User: Which surface of the target does this minibinder cover? The target is a bacterial Cna B-type domain-containing protein.

Target sequence: MEGKKTWNDKDNQDGKRPAEITINLLKNGTKINSVKVKEADGWKWKFEGLDKYENGKEITYSITEEQVDGYSVEINGYDVKNSYTPGKTSVQVTKVWEDKNDQDGVRPNSVTIKLLADGKETGKTLTLTKADNWTGTFTDLDEYKEGKKIVYTVEEVKVKDYETVITGDQEKGFTITNIRIKPWTPMIPPTRNIKVTKDWKLLTAEKPVDKIEVELYKD

Starting binder: MRFRLVINFYEGGIAITRFYREDRLIFEELRRDAYDVEIEVDEDDRLIIRFEGQEPIIIDLNN

Predicted starting complex, target first:
């Protein structure tokens, strides 16, 4: 009598697969033997030397598997399949406008938020509107990939005439703040493309400036 | 290792500070009532950005 183990856990995506399992052999419903099975065994087992008859009656053999935490079990004959549904998570986003309550009348009716996983676009987006109170949630997201927790971040599709600042994280929720941009004059460029070594100081000009850019170099 | 600090100023006293390490954005922060600013690298290799009257932004350049 031979059996094999299969895993339906998305190739151990969450890293929850046990190192070994225990298969029990039952004779007419009574446990008579057990075996521990590992990946090194090819997830296979064999019971040999089994009698076919007892007192002129055919013996019924069956198997069970000792509980594997977090997995459901399906037994078909002598084959065992354990299934694990990977955990799901979500990402909450909130849109904030810094435009003096749309004073200039140029706020769009919607914005598009993109979800990234480990720095790469997932292809998932949300459209946020006033009707949604400028909030939304990416739901039904995988928690792990190849045994490692996925780091989710967000981006916003560029909104004309606004600068965007993104704060927060998945645990706290992301806040996407758009700040209204207007023409700015006079422009006084105080420092541009300066490369500086250690022990330097910069003092900005007293007049308004639209940008300060400092470049630092350290071995 | 290269670092880049960009501060953009907008009407109404808004400043957005962005800090990059090797062209990768490390953090960004929005400040209000942000007009006069002093920028210093101290003896402990910390980049200090001080908008007048506000708590400074302190960045350890040794990380």
């Amino acid at each position: 009598m031979e059996g094999k183990k299969t895993w339906n856990d998305k190739d151990n995506q969450d890293g929850k697969r046990p190192a070994e399992i225990t298969i029990n052999l039952l004779k007419n419903g009574t446990k008579i033997n057990s075996v521990k099975v590992k990946e090194a065994d090819g997830w296979k087992w064999k019971f040999e030397g089994l009698d076919k008859y007892e007192n002129g009656k055919e013996i019924t053999y069956s198997i069970t598997e000792e509980q594997v935490d977090g997995y459901s079990v399906e037994i078909n004959g002598y084959d065992v399949k354990n299934s694990y549904t990977p955990g799901k998570t979500s990402v909450q986003v909130t849109k904030v406008w810094e435009d003096k309550n749309d004073q200039d009348g140029v706020r769009p009716n919607s914005v598009t938020i993109k979800l990234l996983a480990d720095g790469k676009e997932t292809g998932k987006t949300l459209t946020l509107t006033k009707a949604d109170n400028w909030t939304g949630t990416f739901t039904d997201l995988d928690e792990y990939k190849e045994g490692k927790k996925i780091v989710y971040t967000v981006e916003e599709v560029k909104v004309k005439d606004y600068e965007t600042v993104i704060t927060g994280d998945q645990e706290k929720g992301f806040t996407i703040t758009n700040i209204r941009i207007k023409p700015w004059t006079p422009m006084i460029p105080p420092t541009r493309n300066i490369k500086v070594t250690k022990d330097w100081k910069l003092l900005t000009a007293e007049k308004p400036v639209d940008k300060i850019e400092v470049e630092l170099y350290k071995d | 290792m290269r670092f880049r600090l960009v501060i953009n100023f907008y009407e109404g006293g808004i400043a957005i500070t962005r800090f990059y390490r090797e062209d990768r954005l490390i953090f960004e922060e929005l400040r209000r009532d942000a007009y006069d600013v002093e920028i210093e690298v101290d003896e402990d290799d910390r980049l200090i950005i001080r908008f007048e009257g506000q708590e400074p932004i302190i960045i350890d350049l040794n990380n």

Model: It covers several strands and loops in the target's C-terminal half, with its first strand paired along target residues D210 to K218. Binder positions run to 63, so every higher number belongs to the target. All structures and outcomes here come from computer models, with no experimental test behind them.

User: What do F3M and R4A do together in that first strand?

Model: F3 pairs its backbone with target L216, and R4 forms a salt bridge with E213. The double mutation is predicted to be harmless, with no real gain. M3 keeps the pairing and packs on W200, while A4 only grazes V214 and E215. Either the bridge is dispensable or the new packing offsets its loss. The starting design remains the parent.

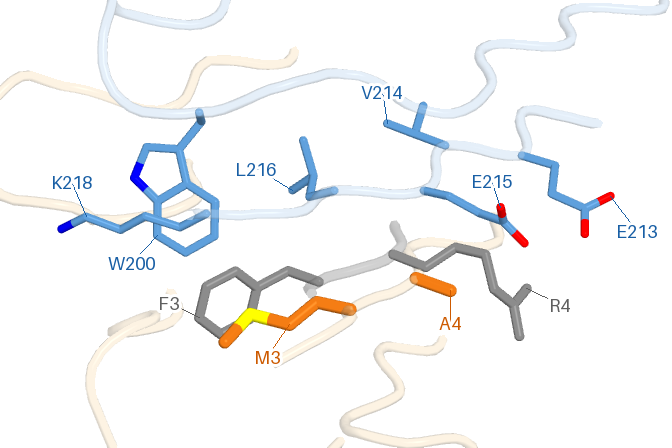
F3M and R4A near target W200, E213 and L216, with old side chains gray, new ones orange and target residues blue. Each close-up shows one of several predicted models, with close polar atoms joined by dashes; the discussion ignores those that don't recur across predictions.

User: And I16V, in the second strand?

Model: I16 rests against target E163 and V165. The variant is a better predicted binder and becomes the parent. V16 touches only V165, but binder F9, Y10 and I14 gain packing on P190, I179 and E98, respectively. A shorter side chain may let its neighbors settle closer.

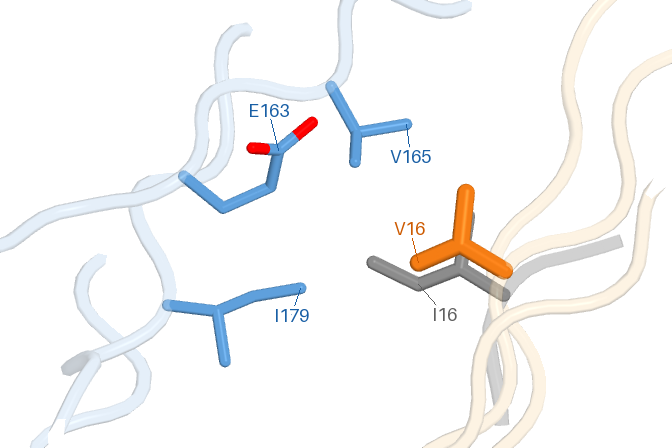
I16V with target E163, V165 and I179.

User: What about E11V with V41D?

Model: E11, in a loop, lies against target W184. V41, in the fourth strand, pairs with the K195 and T197 backbone and packs on V196, W200 and L216. The pair comes out behind in the prediction and is dropped. No reliable binding pose emerges. Burying an aspartate among hydrophobic residues is a plausible cause, though E11V could contribute.

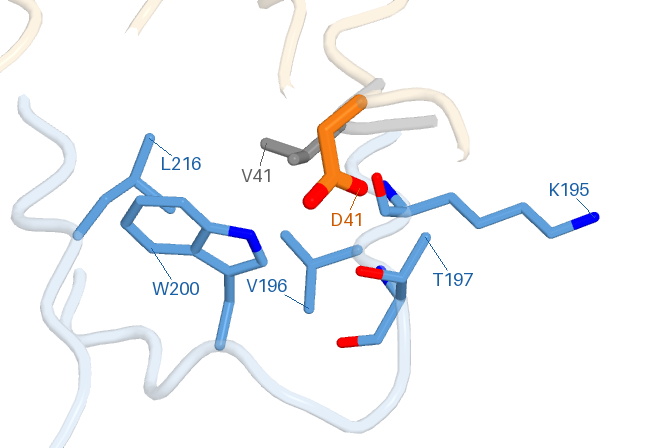
V41D laid onto the earlier design's pose, with target V196, W200 and L216.

User: How does R18T fare?

Model: R18, in the second strand, makes a salt bridge with target E163 and a hydrogen bond to the T164 backbone. The modelled interaction gets weaker, so arginine stays. T18 has no lasting contact, and binder E28 loses its hydrogen bond to I166. Threonine probably lacks both the reach and the charge for this acidic spot.

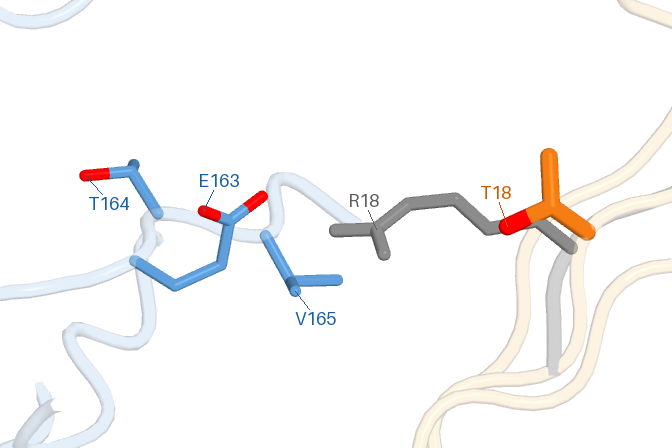
R18T with target E163, T164 and V165.

User: What happens with E29A?

Model: E29, in the third strand, just brushes target T167. This step is predicted to be helpful and is carried forward. A29 makes no steady contact, although neighboring L30 now packs on V165. That small shift may matter, but the contacts offer no clear explanation.

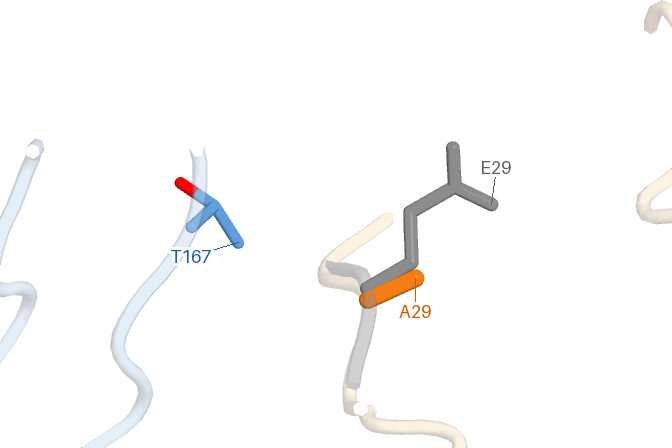
E29A beside target T167.

User: Suppose V16I is combined with E43D?

Model: V16 packs on target V165, and E43, in a loop, has a backbone hydrogen bond to K198. The result is a poorer predicted binder, and the parent is unchanged. I16 touches E163, V165 and I179, while D43 hardly reaches T197. This agrees with the earlier preference for valine, but either mutation could be responsible.

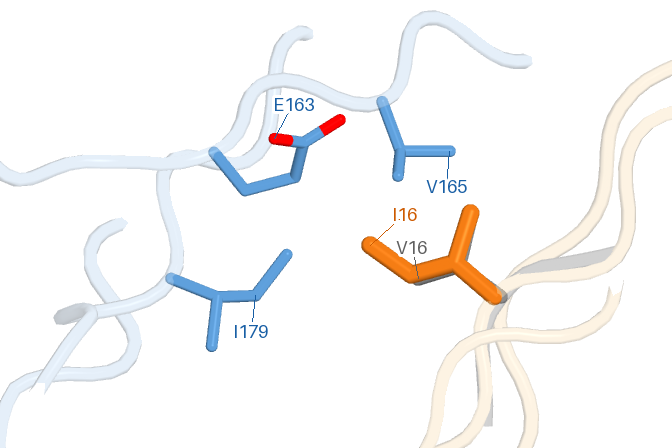
V16I with target E163, V165 and I179.

User: What does V37S do in the fourth strand?

Model: V37 pairs its backbone with target T191 and N193. Serine is predicted to stabilize the complex and joins the parent. It keeps the pairing and adds a hydrogen bond to R192. Binder Y10 gains a hydrogen bond to E163 and packing on I181, while E11 moves from W184 to K182. A small hydroxyl seems to suit these polar surroundings.

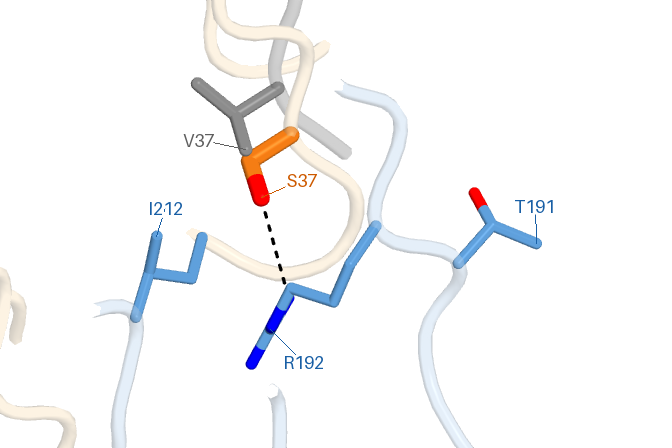
V37S with target T191, R192 and I212.

User: And V41W?

Model: V41 sits against target V196, W200 and L216, its backbone bonded to K195 and T197. The modelled interaction gets much weaker, so valine is retained. The variant has no dependable pose. Tryptophan is hydrophobic, but probably too large to fit while the strands stay paired.

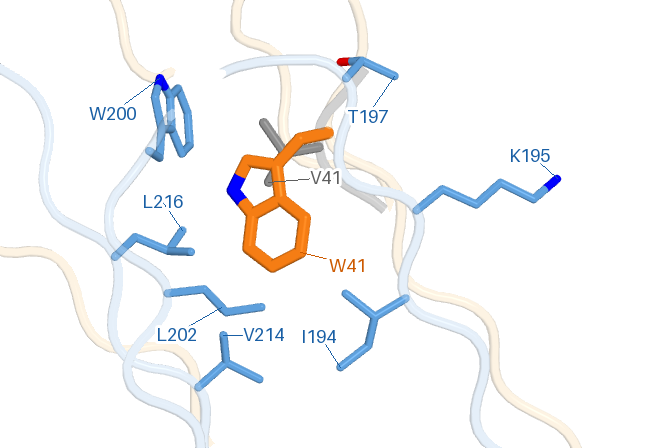
V41W among target I194, W200, V214 and L216.

User: How about G12F with D42T?

Model: G12, in a loop, makes only glancing contact with target W184, as does fourth-strand D42 with T197. Together the mutations are predicted to be very harmful and are discarded. F12 packs on K100, and T42 still only skims T197. Binder Y10 loses its E163 hydrogen bond and I181 packing, and E11 loses a salt bridge with K100. The loop may be distorted, though this step cannot separate the mutations.

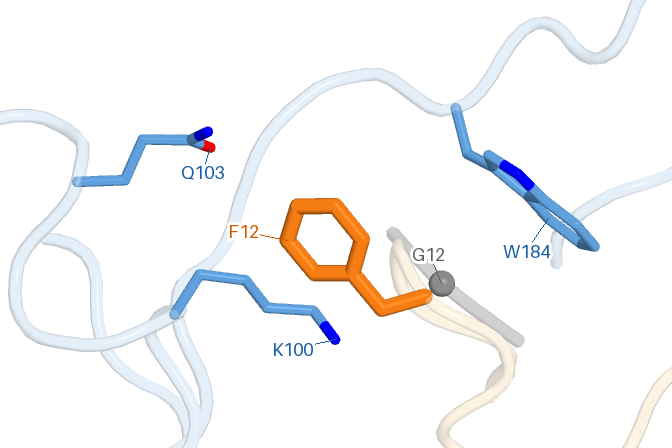
G12F with target K100, Q103 and W184.

User: What is the effect of V6N?

Model: V6, in the first strand, packs on target E213. Asparagine is predicted to destabilize the complex severely and is not kept. N6 merely brushes K211, I212 and E213, and the R4 salt bridge, F9 packing on W184 and Y10 hydrogen bond all disappear. Valine favors strand geometry far more than asparagine does, so the paired edge may loosen.

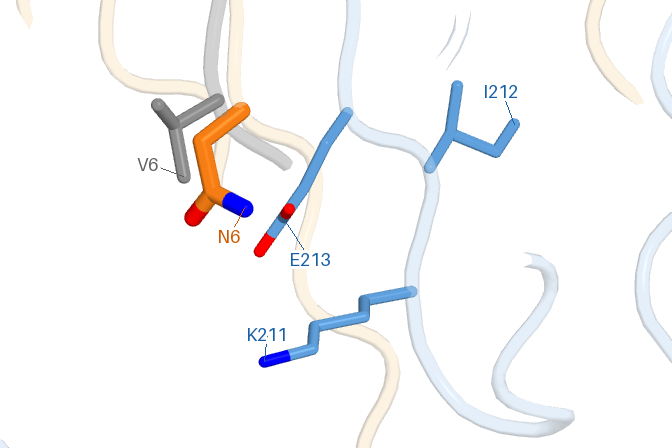
V6N with target K211, I212 and E213.

User: What does V41A give?

Model: V41 again starts against target V196, W200 and L216. Alanine is predicted to be harmless, about level with the parent, which keeps valine. A41 preserves the backbone pairing and the packing on V196 and W200, but no longer reaches L216. The site apparently tolerates a smaller nonpolar side chain much better than a bulky one.

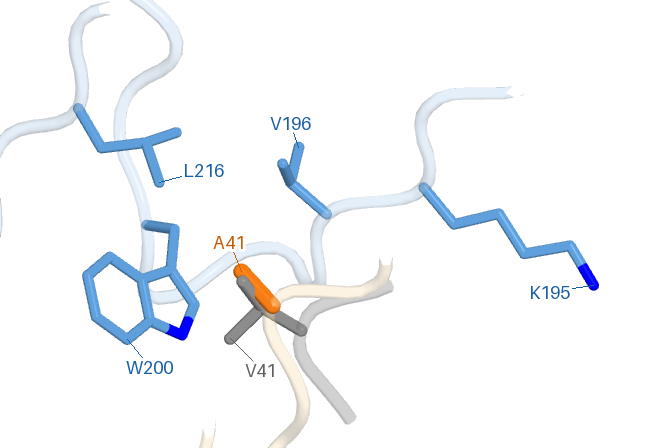
V41A with target K195, V196, W200 and L216.

User: And I7Y?

Model: I7, in the first strand, both pairs with and packs on target I212. The variant falls far behind in the prediction and is set aside. Y7 retains both contacts, but binder F9 leaves R192, and Y10 loses its hold on E163 and I181. The larger ring may push the end of the strand out of position.

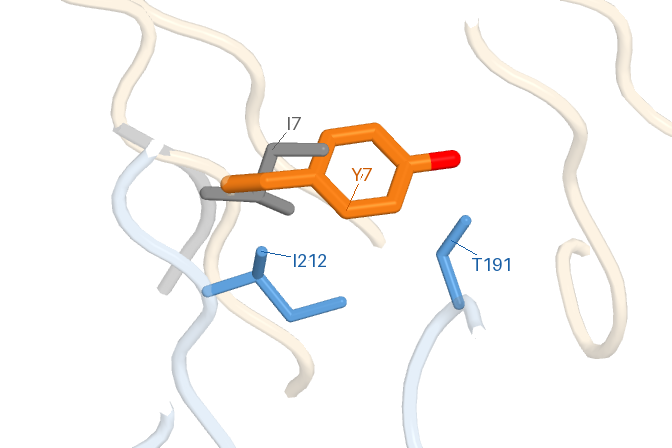
I7Y with target T191 and I212.

User: What about R2D?

Model: R2, near the start of that strand, forms a salt bridge with target E215. This is a much poorer predicted binder, so R2 remains. D2 scarcely touches L216 and Y217, binder M1 loses its pairing with K218, and F9 and Y10 lose contacts too. Replacing attraction to E215 with a like charge probably frays the strand.

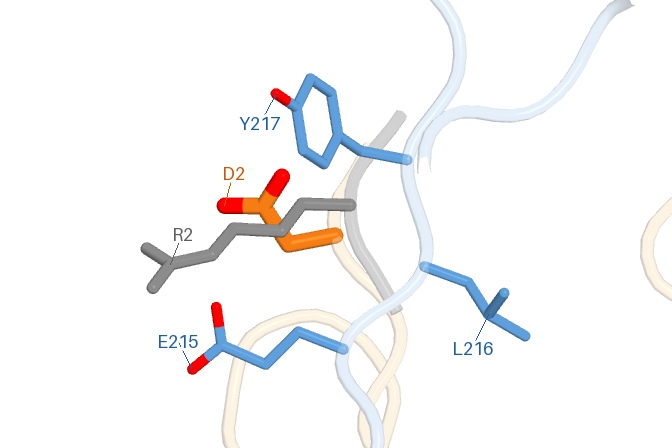
R2D with target E215, L216 and Y217.

User: How does G12Q do alone?

Model: G12 has just its faint contact with target W184. The mutation is predicted to be harmful, and glycine stays. Q12 packs on K100, as phenylalanine does. Since neither variant benefits overall, the loop may need a backbone shape that glycine adopts most easily.

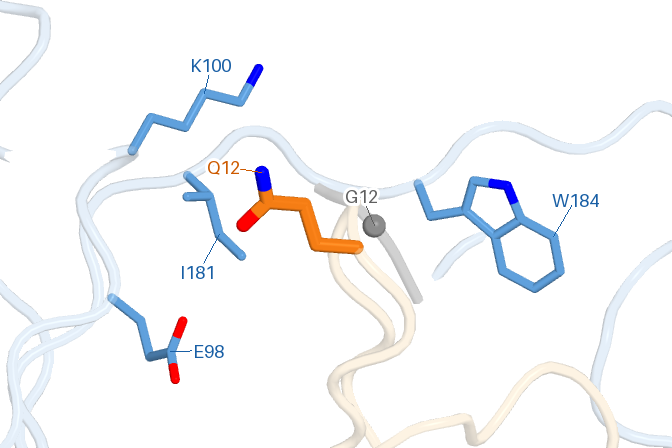
G12Q with target E98, K100, I181 and W184.

User: And E28K with E52D?

Model: E28, in the third strand, packs on target V165 and hydrogen bonds to the I166 backbone. E52, in a loop, has no stable target contact. The pair comes out ahead in the prediction and is adopted. K28 forms a salt bridge with E163 and a hydrogen bond to the T164 backbone, while D52 stays out of contact. Charge complementarity is the likely reason, even with binder R18 now near the like-charged K158, but no variant isolates E28K.

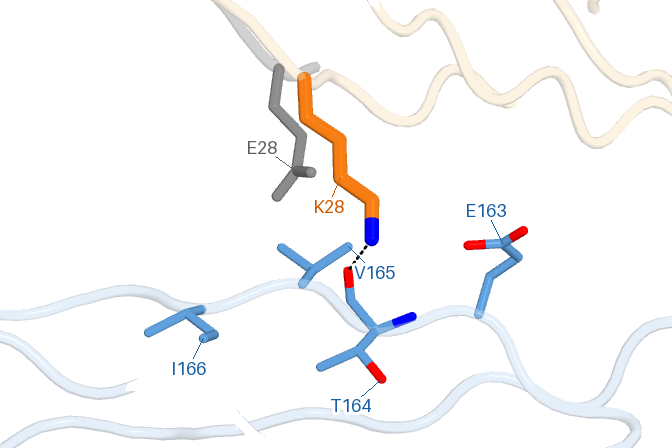
E28K with target E163, T164, V165 and I166.

User: Which design is best overall?

Model: The one carrying I16V, E28K, E29A, V37S and E52D. It is a far better predicted binder than the start, with a confidently modelled interface.

Final binder: MRFRLVINFYEGGIAVTRFYREDRLIFKALRRDAYDSEIEVDEDDRLIIRFDGQEPIIIDLNN

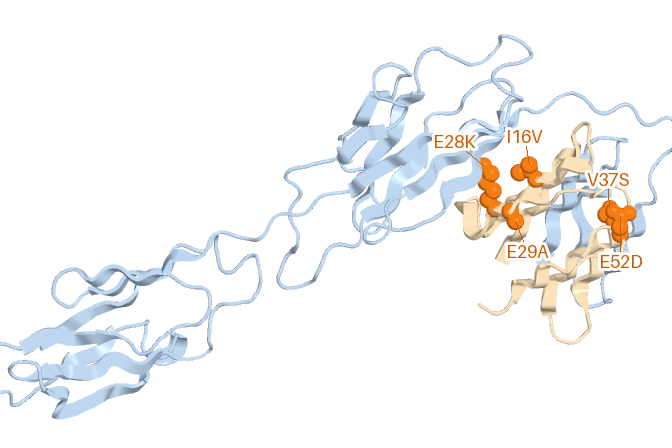
The final complex, with the target pale blue, the binder pale orange and side chains that differ from the start as orange spheres.

User: So what does this target want from a binder?

Model: The predictions favor backbone pairing along two target edges: the binder's first strand against D210 to K218, and its fourth against T191 to T197.

In the first strand, they favor a positive residue at position 2 facing E215, strand-forming valine at 6 and aliphatic isoleucine at 7 against I212. Positions 3 and 4 tolerate change, at least together. Aromatic F9 and Y10, never mutated here, reach W184 and E163, and Y10's hydrogen bond vanishes in several of the poorest predicted binders.

In the fourth strand, the models prefer small, polar serine at 37 and a small nonpolar residue at 41 against V196 and W200. Around target E163, they favor long positive side chains at 18 and probably 28, with compact valine at 16. Alanine is preferred over glutamate at 29, for unclear reasons.

The predictions argue against a negative charge at 2, asparagine at 6, bulky rings at 7 or 41, replacing glycine at 12, shortening R18 and, less certainly, burying a charge at 41.